Mutating a minibinder against a Pelotomaculum DUF4912 protein

The target is a DUF4912 domain-containing protein from Pelotomaculum: MIPPVGLPSGYFENRLILMAQSPRVLYTYWELSPGQKVALAEKSTLKLRLNKVGNGTCRVCDIDPNTNNYYFDGVDPGTLYSCDLSAIDSNGDFYPFISSNTVMSPREKPEGEAGFSSADLISP

The starting minibinder is: SSKKKELLDRFIQIFKPLIKKGGSSDEFLKVFQRFAKYASKILDDREDFEEFLNIIQEFYLEYFYYKQ

A model of the two together, with the target as the first chain:
Amino acid sequence: MIPPVGLPSGYFENRLILMAQSPRVLYTYWELSPGQKVALAEKSTLKLRLNKVGNGTCRVCDIDPNTNNYYFDGVDPGTLYSCDLSAIDSNGDFYPFISSNTVMSPREKPEGEAGFSSADLISP
Amino acid sequence: SSKKKELLDRFIQIFKPLIKKGGSSDEFLKVFQRFAKYASKILDDREDFEEFLNIIQEFYLEYFYYKQ
């Protein structure tokens, strides 16, 4: 199959990455092509949706297409999440166009519990 | 698989100086953003890319959350 003709020079891969920063905070990062940014600015509000795997969408956030990251505060520890970028058209219909990887938020641990030490990364 | 191992080694080489200087979570995320973009061009298999992200995720949590 021949790929679509007419993509802008300097085309970027569209990616949405989800990462846990802490047990109750997730971080997401995305790359949109310049053409997608223009299209989204003309037609609809860009939505970022947080999903609990198996339970569906638990949060919907409005985001500016000129940004490239977002923090989800107040998520549940030890829980499997994904997210997606969606546009809403003039009829109000959601159109998800990119999905993230899944991530398990870490469980909260008692202070001082043993685990992987950052000293191992610094040692020669 | 050799591409993934090389990419992880390069990430660790970039990340170690950040750890030594006591870099913040925000500084790590900036390095992560740039490296994730590079990794997405090098790793053409989705499973390899997602595995790489999971490994990076574990390094981040061990340094910034589970204490040094």

All structures and binding effects here are computed, not measured.

What does F49M do in the binder's third helix? It is predicted to improve binding. Phe49 rests on the target's Arg15 and Ile17, while Met49 only grazes Ile17. The binder shifts, bringing its Leu53 against target Asn101 and its Tyr65 against target Lys109, so a flexible side chain may allow a better overall fit. This design becomes the template, the best so far, on which the next round builds.

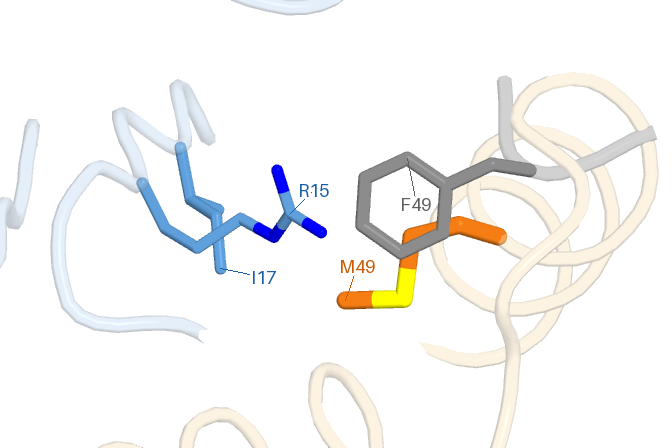
F49M beside target Arg15 and Ile17, with the old side chain gray, the new one orange and target residues blue. Throughout, dashed lines are the polar contacts of just the one model drawn; the text counts only contacts that most of the models share.

How does K37Y, in the second helix, fare? Predicted affinity decreases sharply. Lys37 forms a salt bridge with target Glu31, which neutral tyrosine cannot do. That loss is a plausible cause, though the mutant cannot be placed reliably on the target. The template keeps lysine.

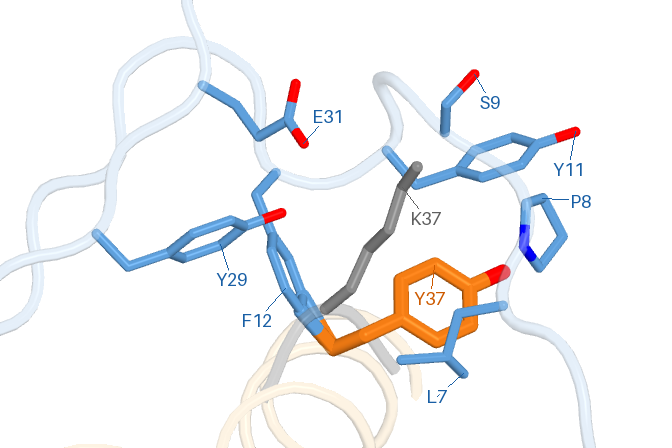
K37Y with nearby target residues, including Phe12, Tyr29 and Glu31.

What follows from S40Q, a turn further along? It is computed to be unfavorable and is dropped. Ser40 sits against the target's Phe12 and Arg15, where a longer side chain may not fit, but the mutant's position is too uncertain to confirm this.

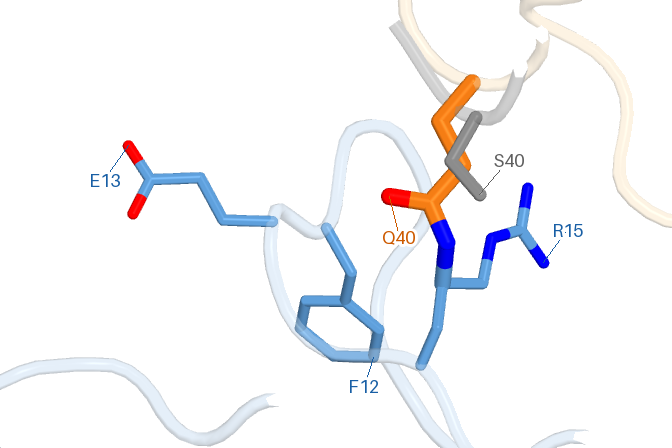
S40Q near target Phe12, Glu13 and Arg15.

What happens with L29F+D44K? Predicted affinity increases greatly, and both mutations enter the template. In the second helix, Phe29 keeps leucine's contacts with target Met19 and Tyr27 and adds Gln21. The binder resettles, gaining hydrogen bonds from its Asp26, Gln33 and Tyr60 to the target's Tyr71, Asn68 and Gln21 backbone, respectively. In a binder loop, Asp44 only brushes target Phe12, and Lys44 has no lasting partner. The broad ring seems the likelier contributor, but this round cannot separate the two.

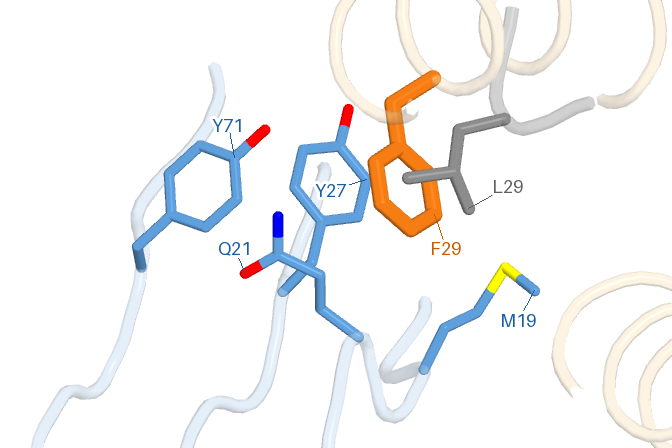
L29F among target Met19, Gln21, Tyr27 and Tyr71.

How does the third helix take Q57E? The mutation is predicted to be very harmful, so Gln57 stays. Glutamine lies against the target's Met19, Ala20 and Val103 and hydrogen-bonds to the Ala20 backbone. Glutamate keeps all but the Val103 contact. Since their shapes are so alike, the cost may come from burying a negative charge among nonpolar side chains.

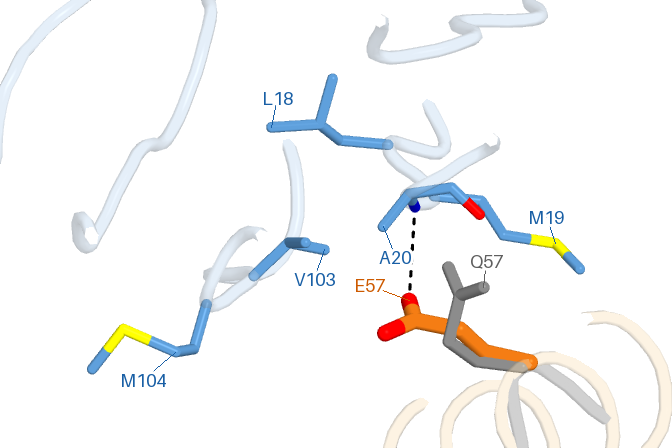
Q57E near target Met19, Ala20 and Val103, with the old binder overlaid on the new pose.

And Q57N at the same position? It is predicted to be harmless, though no gain, and the template stands. Asparagine also loses target Val103 while keeping the bond to Ala20. This suggests that a neutral amide matters more than reaching Val103.

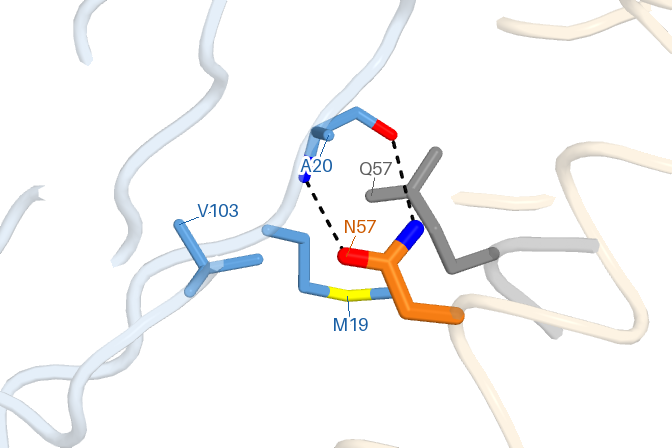
Q57N beside target Met19, Ala20 and Val103.

What is the effect of F29I? It is predicted to impair binding, and Phe29 is retained. Isoleucine touches the target's Met19, Gln21 and Tyr27, as the ring does, and adds Tyr71, but binder Asp26 loses its hydrogen bond to Tyr71. A flat ring may match this surface better than a branched chain, even one with more neighbors.

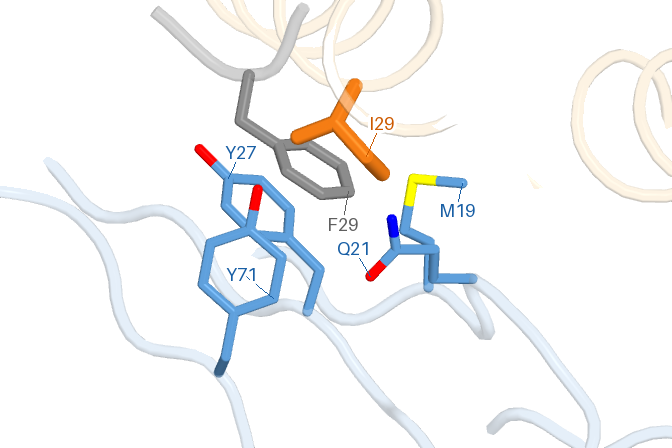
F29I with target Met19, Gln21, Tyr27 and Tyr71.

Where does Q57H leave the design? It is computed to be strongly unfavorable and is discarded. Histidine keeps target Met19 and the Ala20 backbone bond and loses Val103, just as the tolerated asparagine does. The contacts therefore do not explain the difference; perhaps the ring fits poorly where an amide sits comfortably.

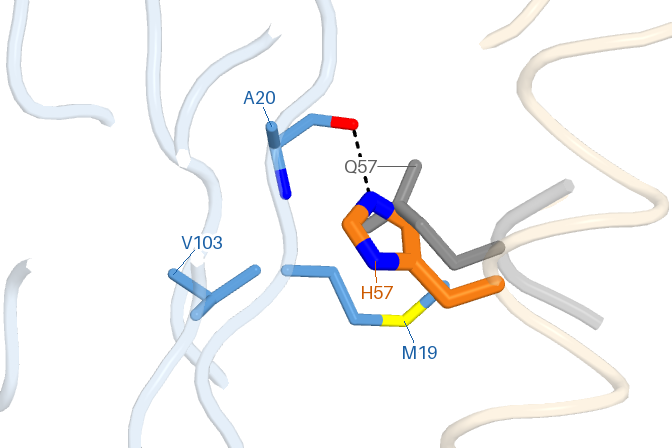
Q57H next to target Met19, Ala20 and Val103.

What comes of E62Y, later in the third helix? Predicted affinity is essentially unchanged, as is the template. Glu62 only skims target Ser117, and Tyr62 finds no consistent contact, as suits a peripheral position. Binder Ser25 also trades its hydrogen bond to target Gln21 for simple packing, with no evident cost.

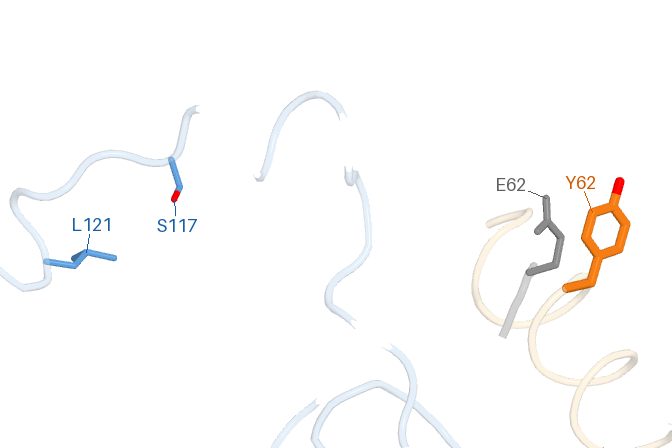
E62Y with target Ser117 and Leu121.

How does Y60L compare with the template? Predicted affinity decreases, so tyrosine remains. Tyr60 lies against target Gln21 and hydrogen-bonds to its backbone, whereas Leu60 settles on target Met19. The new hydrophobic contact apparently does not repay the loss of the ring and its hydroxyl.

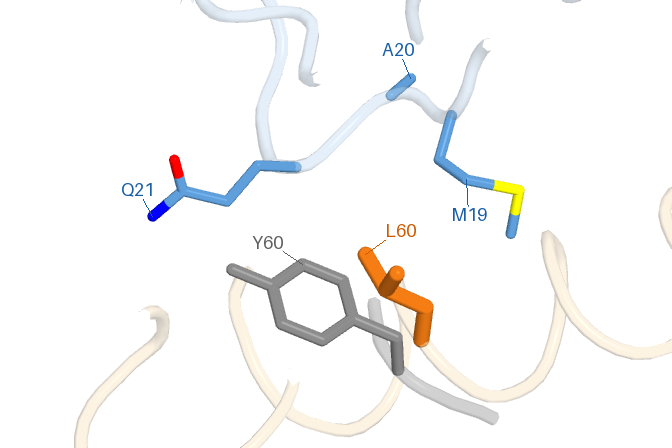
Y60L near target Met19, Ala20 and Gln21.

What about S25L, early in the second helix? It is predicted to impair binding severely and is not kept. Leucine replaces serine's hydrogen bond to target Gln21 with packing, and binder Asp26 loses its bond to target Tyr71. The serine bond also vanishes in the E62Y round without penalty, so leucine's bulk may be the greater problem.

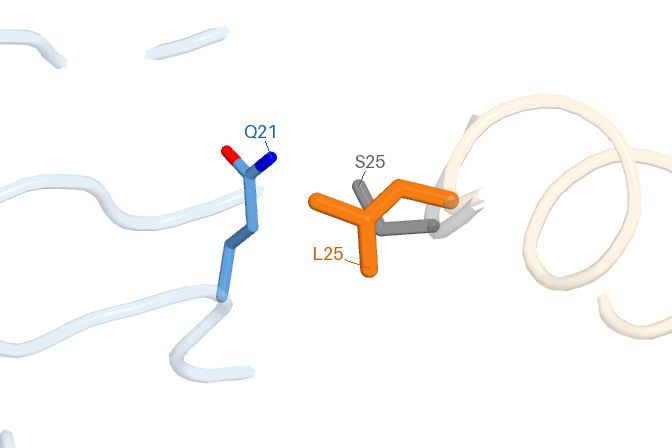
S25L beside target Gln21.

What does Q33I bring to the middle of that helix? It is computed to be favorable and joins the template. Gln33 hydrogen-bonds to the target's Tyr27 and Asn68 and touches Tyr29; Ile33 simply packs against Tyr27. The binder moves, setting its Lys37, Ser40 and Lys41 against target Tyr29, Ile17 and Glu31, respectively, while its Ser25 and Asp26 lose their hydrogen bonds. Nonpolar packing and the new seating seem to outweigh the polar bonds given up.

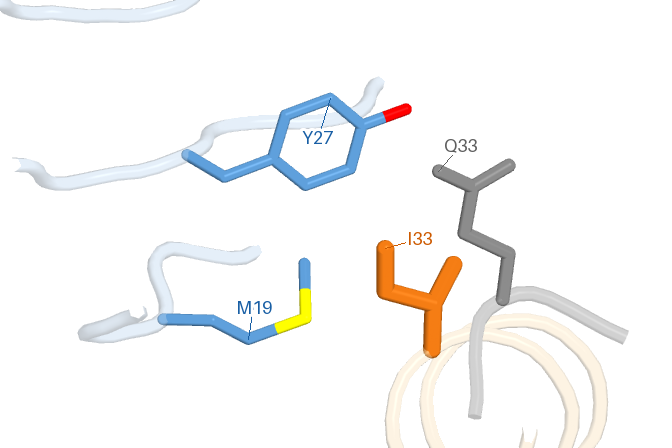
Q33I near target Met19 and Tyr27, with the old binder overlaid on the new pose.

How does R46K+Y65F, at opposite ends of the third helix, turn out? The pair is predicted to be harmful and is left out. Arg46 hydrogen-bonds to the backbone of target Ser99 and Ser100, while Lys46 hardly reaches Ser99. Phe65 keeps tyrosine's contact with target Pro23 and adds Ser22 and Pro106 in a shifted pose. Losing arginine's bonds is a reasonable explanation, but neither mutation is tested alone.

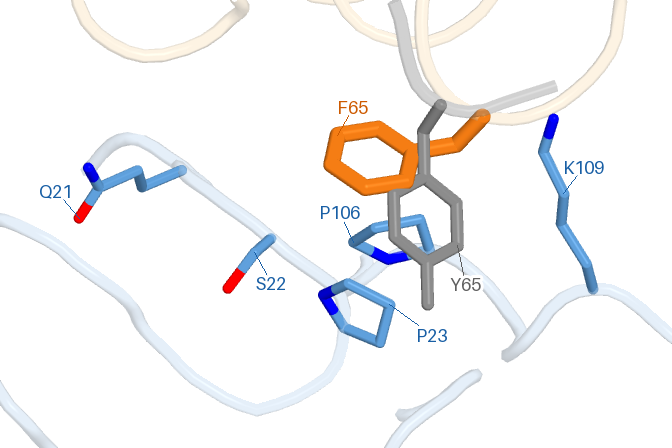
Y65F near target Ser22, Pro23 and Pro106, with the old binder overlaid on the new pose.

What results from A36S+E50D? Predicted affinity decreases, and neither is adopted. Ala36 lightly touches target Ile17 and Met19, whereas Ser36 hydrogen-bonds to target Tyr29. The shorter Asp50 nearly loses glutamate's contact with target Asn101. As the pose changes, binder Ser40 and Met49 leave target Ile17, and binder Lys41 leaves target Glu31, which may cost more than the new bond supplies.

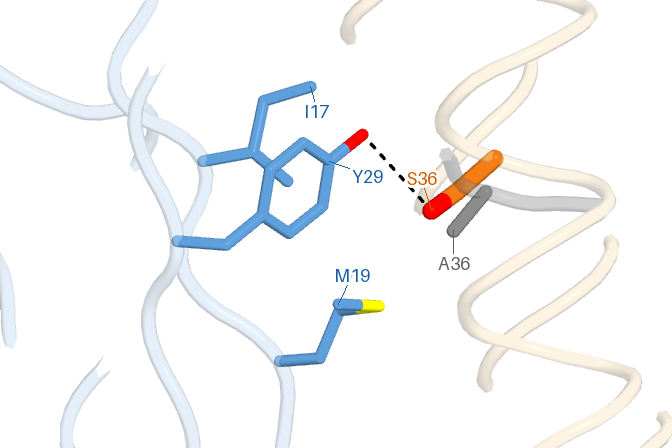
A36S among target Ile17, Met19 and Tyr29.

What does F29L, restoring the original residue, do now? It is computed to be highly unfavorable, so Phe29 stays. The ring contacts target Gln21 and Tyr27; leucine contacts Met19, Tyr27 and Tyr71. The binder shifts, its Ser40 losing target Arg15 and Ile17 and its Lys41 losing its packing against Glu31. Together with F29I, this suggests that the ring helps seat the second helix.

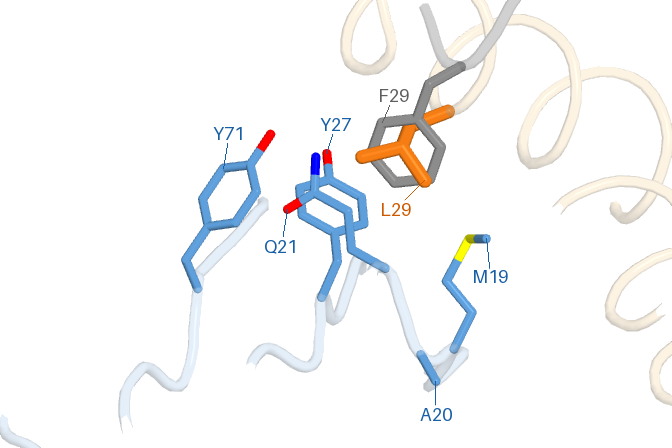
F29L with target Met19, Gln21, Tyr27 and Tyr71.

How does A36S+Y60F perform? The combination is predicted to impair binding and is set aside. Ser36 gains a backbone hydrogen bond to target Tyr29, while Phe60 stays against target Gln21 without tyrosine's bond. The shifted binder also loses contacts with the target's Arg15, Ile17 and Glu31. Either mutation could be responsible.

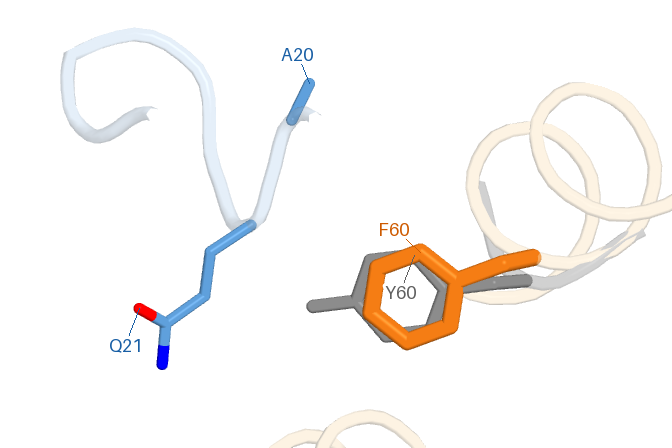
Y60F beside target Ala20 and Gln21.

What is the outcome of D26N? It is computed to be neutral, leaving the template as it is. Since Q33I, binder Asp26 has had no stable contact with the target, and Asn26 has none either, so the charge probably matters little in this pose.

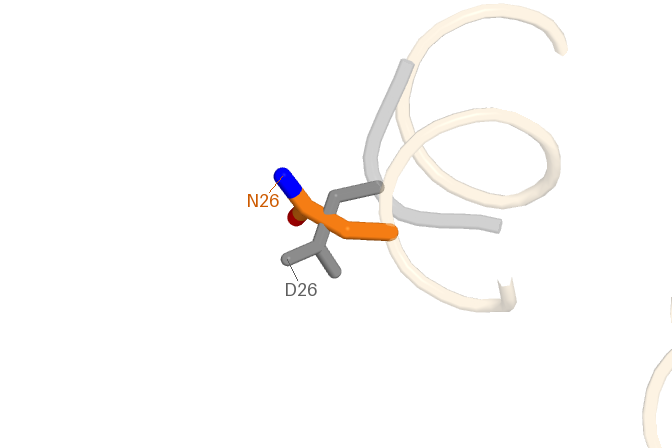
D26N, with no target residue close enough to be drawn.

And what does Y60F do alone? Predicted affinity decreases, and Tyr60 is kept. The ring still meets target Gln21 but cannot bond to its backbone. The pose shifts, and binder Ser40 and Arg46 lose target Ile17 and the Ser100 bond, respectively. Since only the hydroxyl is removed, its hydrogen bond probably helps hold the binder in place, consistent with Y60L.

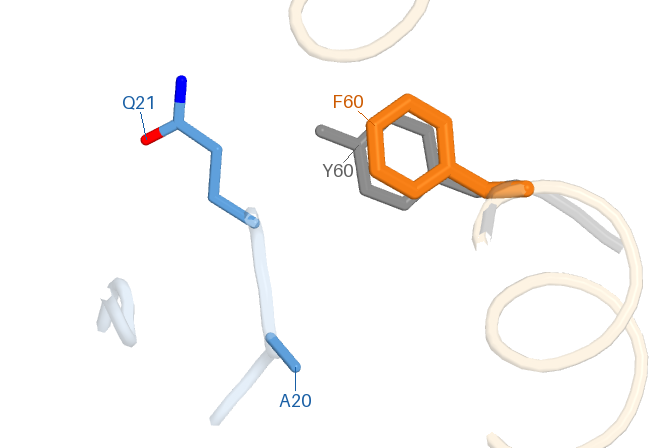
Y60F near target Ala20 and Gln21, with the old binder overlaid on the new pose.

The best design carries L29F+Q33I+D44K+F49M, with a confidently modelled interface and predicted binding far better than at the start. Its sequence is: SSKKKELLDRFIQIFKPLIKKGGSSDEFFKVFIRFAKYASKILKDREDMEEFLNIIQEFYLEYFYYKQ

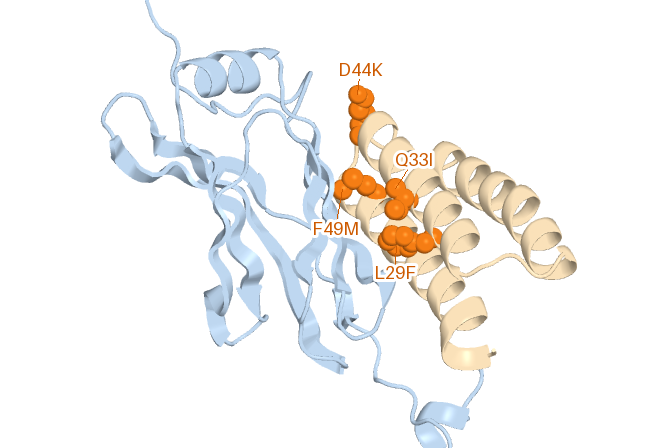
The final complex, with the target pale blue, the binder pale orange and side chains that differ from the start as orange spheres.

The predictions favor a binder that lays two helices across the target's strands, around Ile17, Met19, Gln21 and Tyr27. On the binder's second helix, they favor an aromatic ring at 29 and nonpolar isoleucine at 33, with Phe32 covering target Met19 and Lys41 pairing with target Glu31. On the third, they favor methionine over phenylalanine at 49, alongside Leu53 on target Ile17. They also favor side chains that hydrogen-bond to the target's backbone: a neutral amide at 57, tyrosine at 60 and, less certainly, arginine at 46.

In the binder, the predictions argue against bulky replacements for Ser25 or Ser40, tyrosine in place of Lys37, leucine or isoleucine at 29, glutamate or histidine at 57, and loss of the hydroxyl at 60. Serine at 36 is doubtful, though tested only in pairs. Positions 26 and 62 tolerate the mutations tried, and Lys44 has no demonstrated role of its own.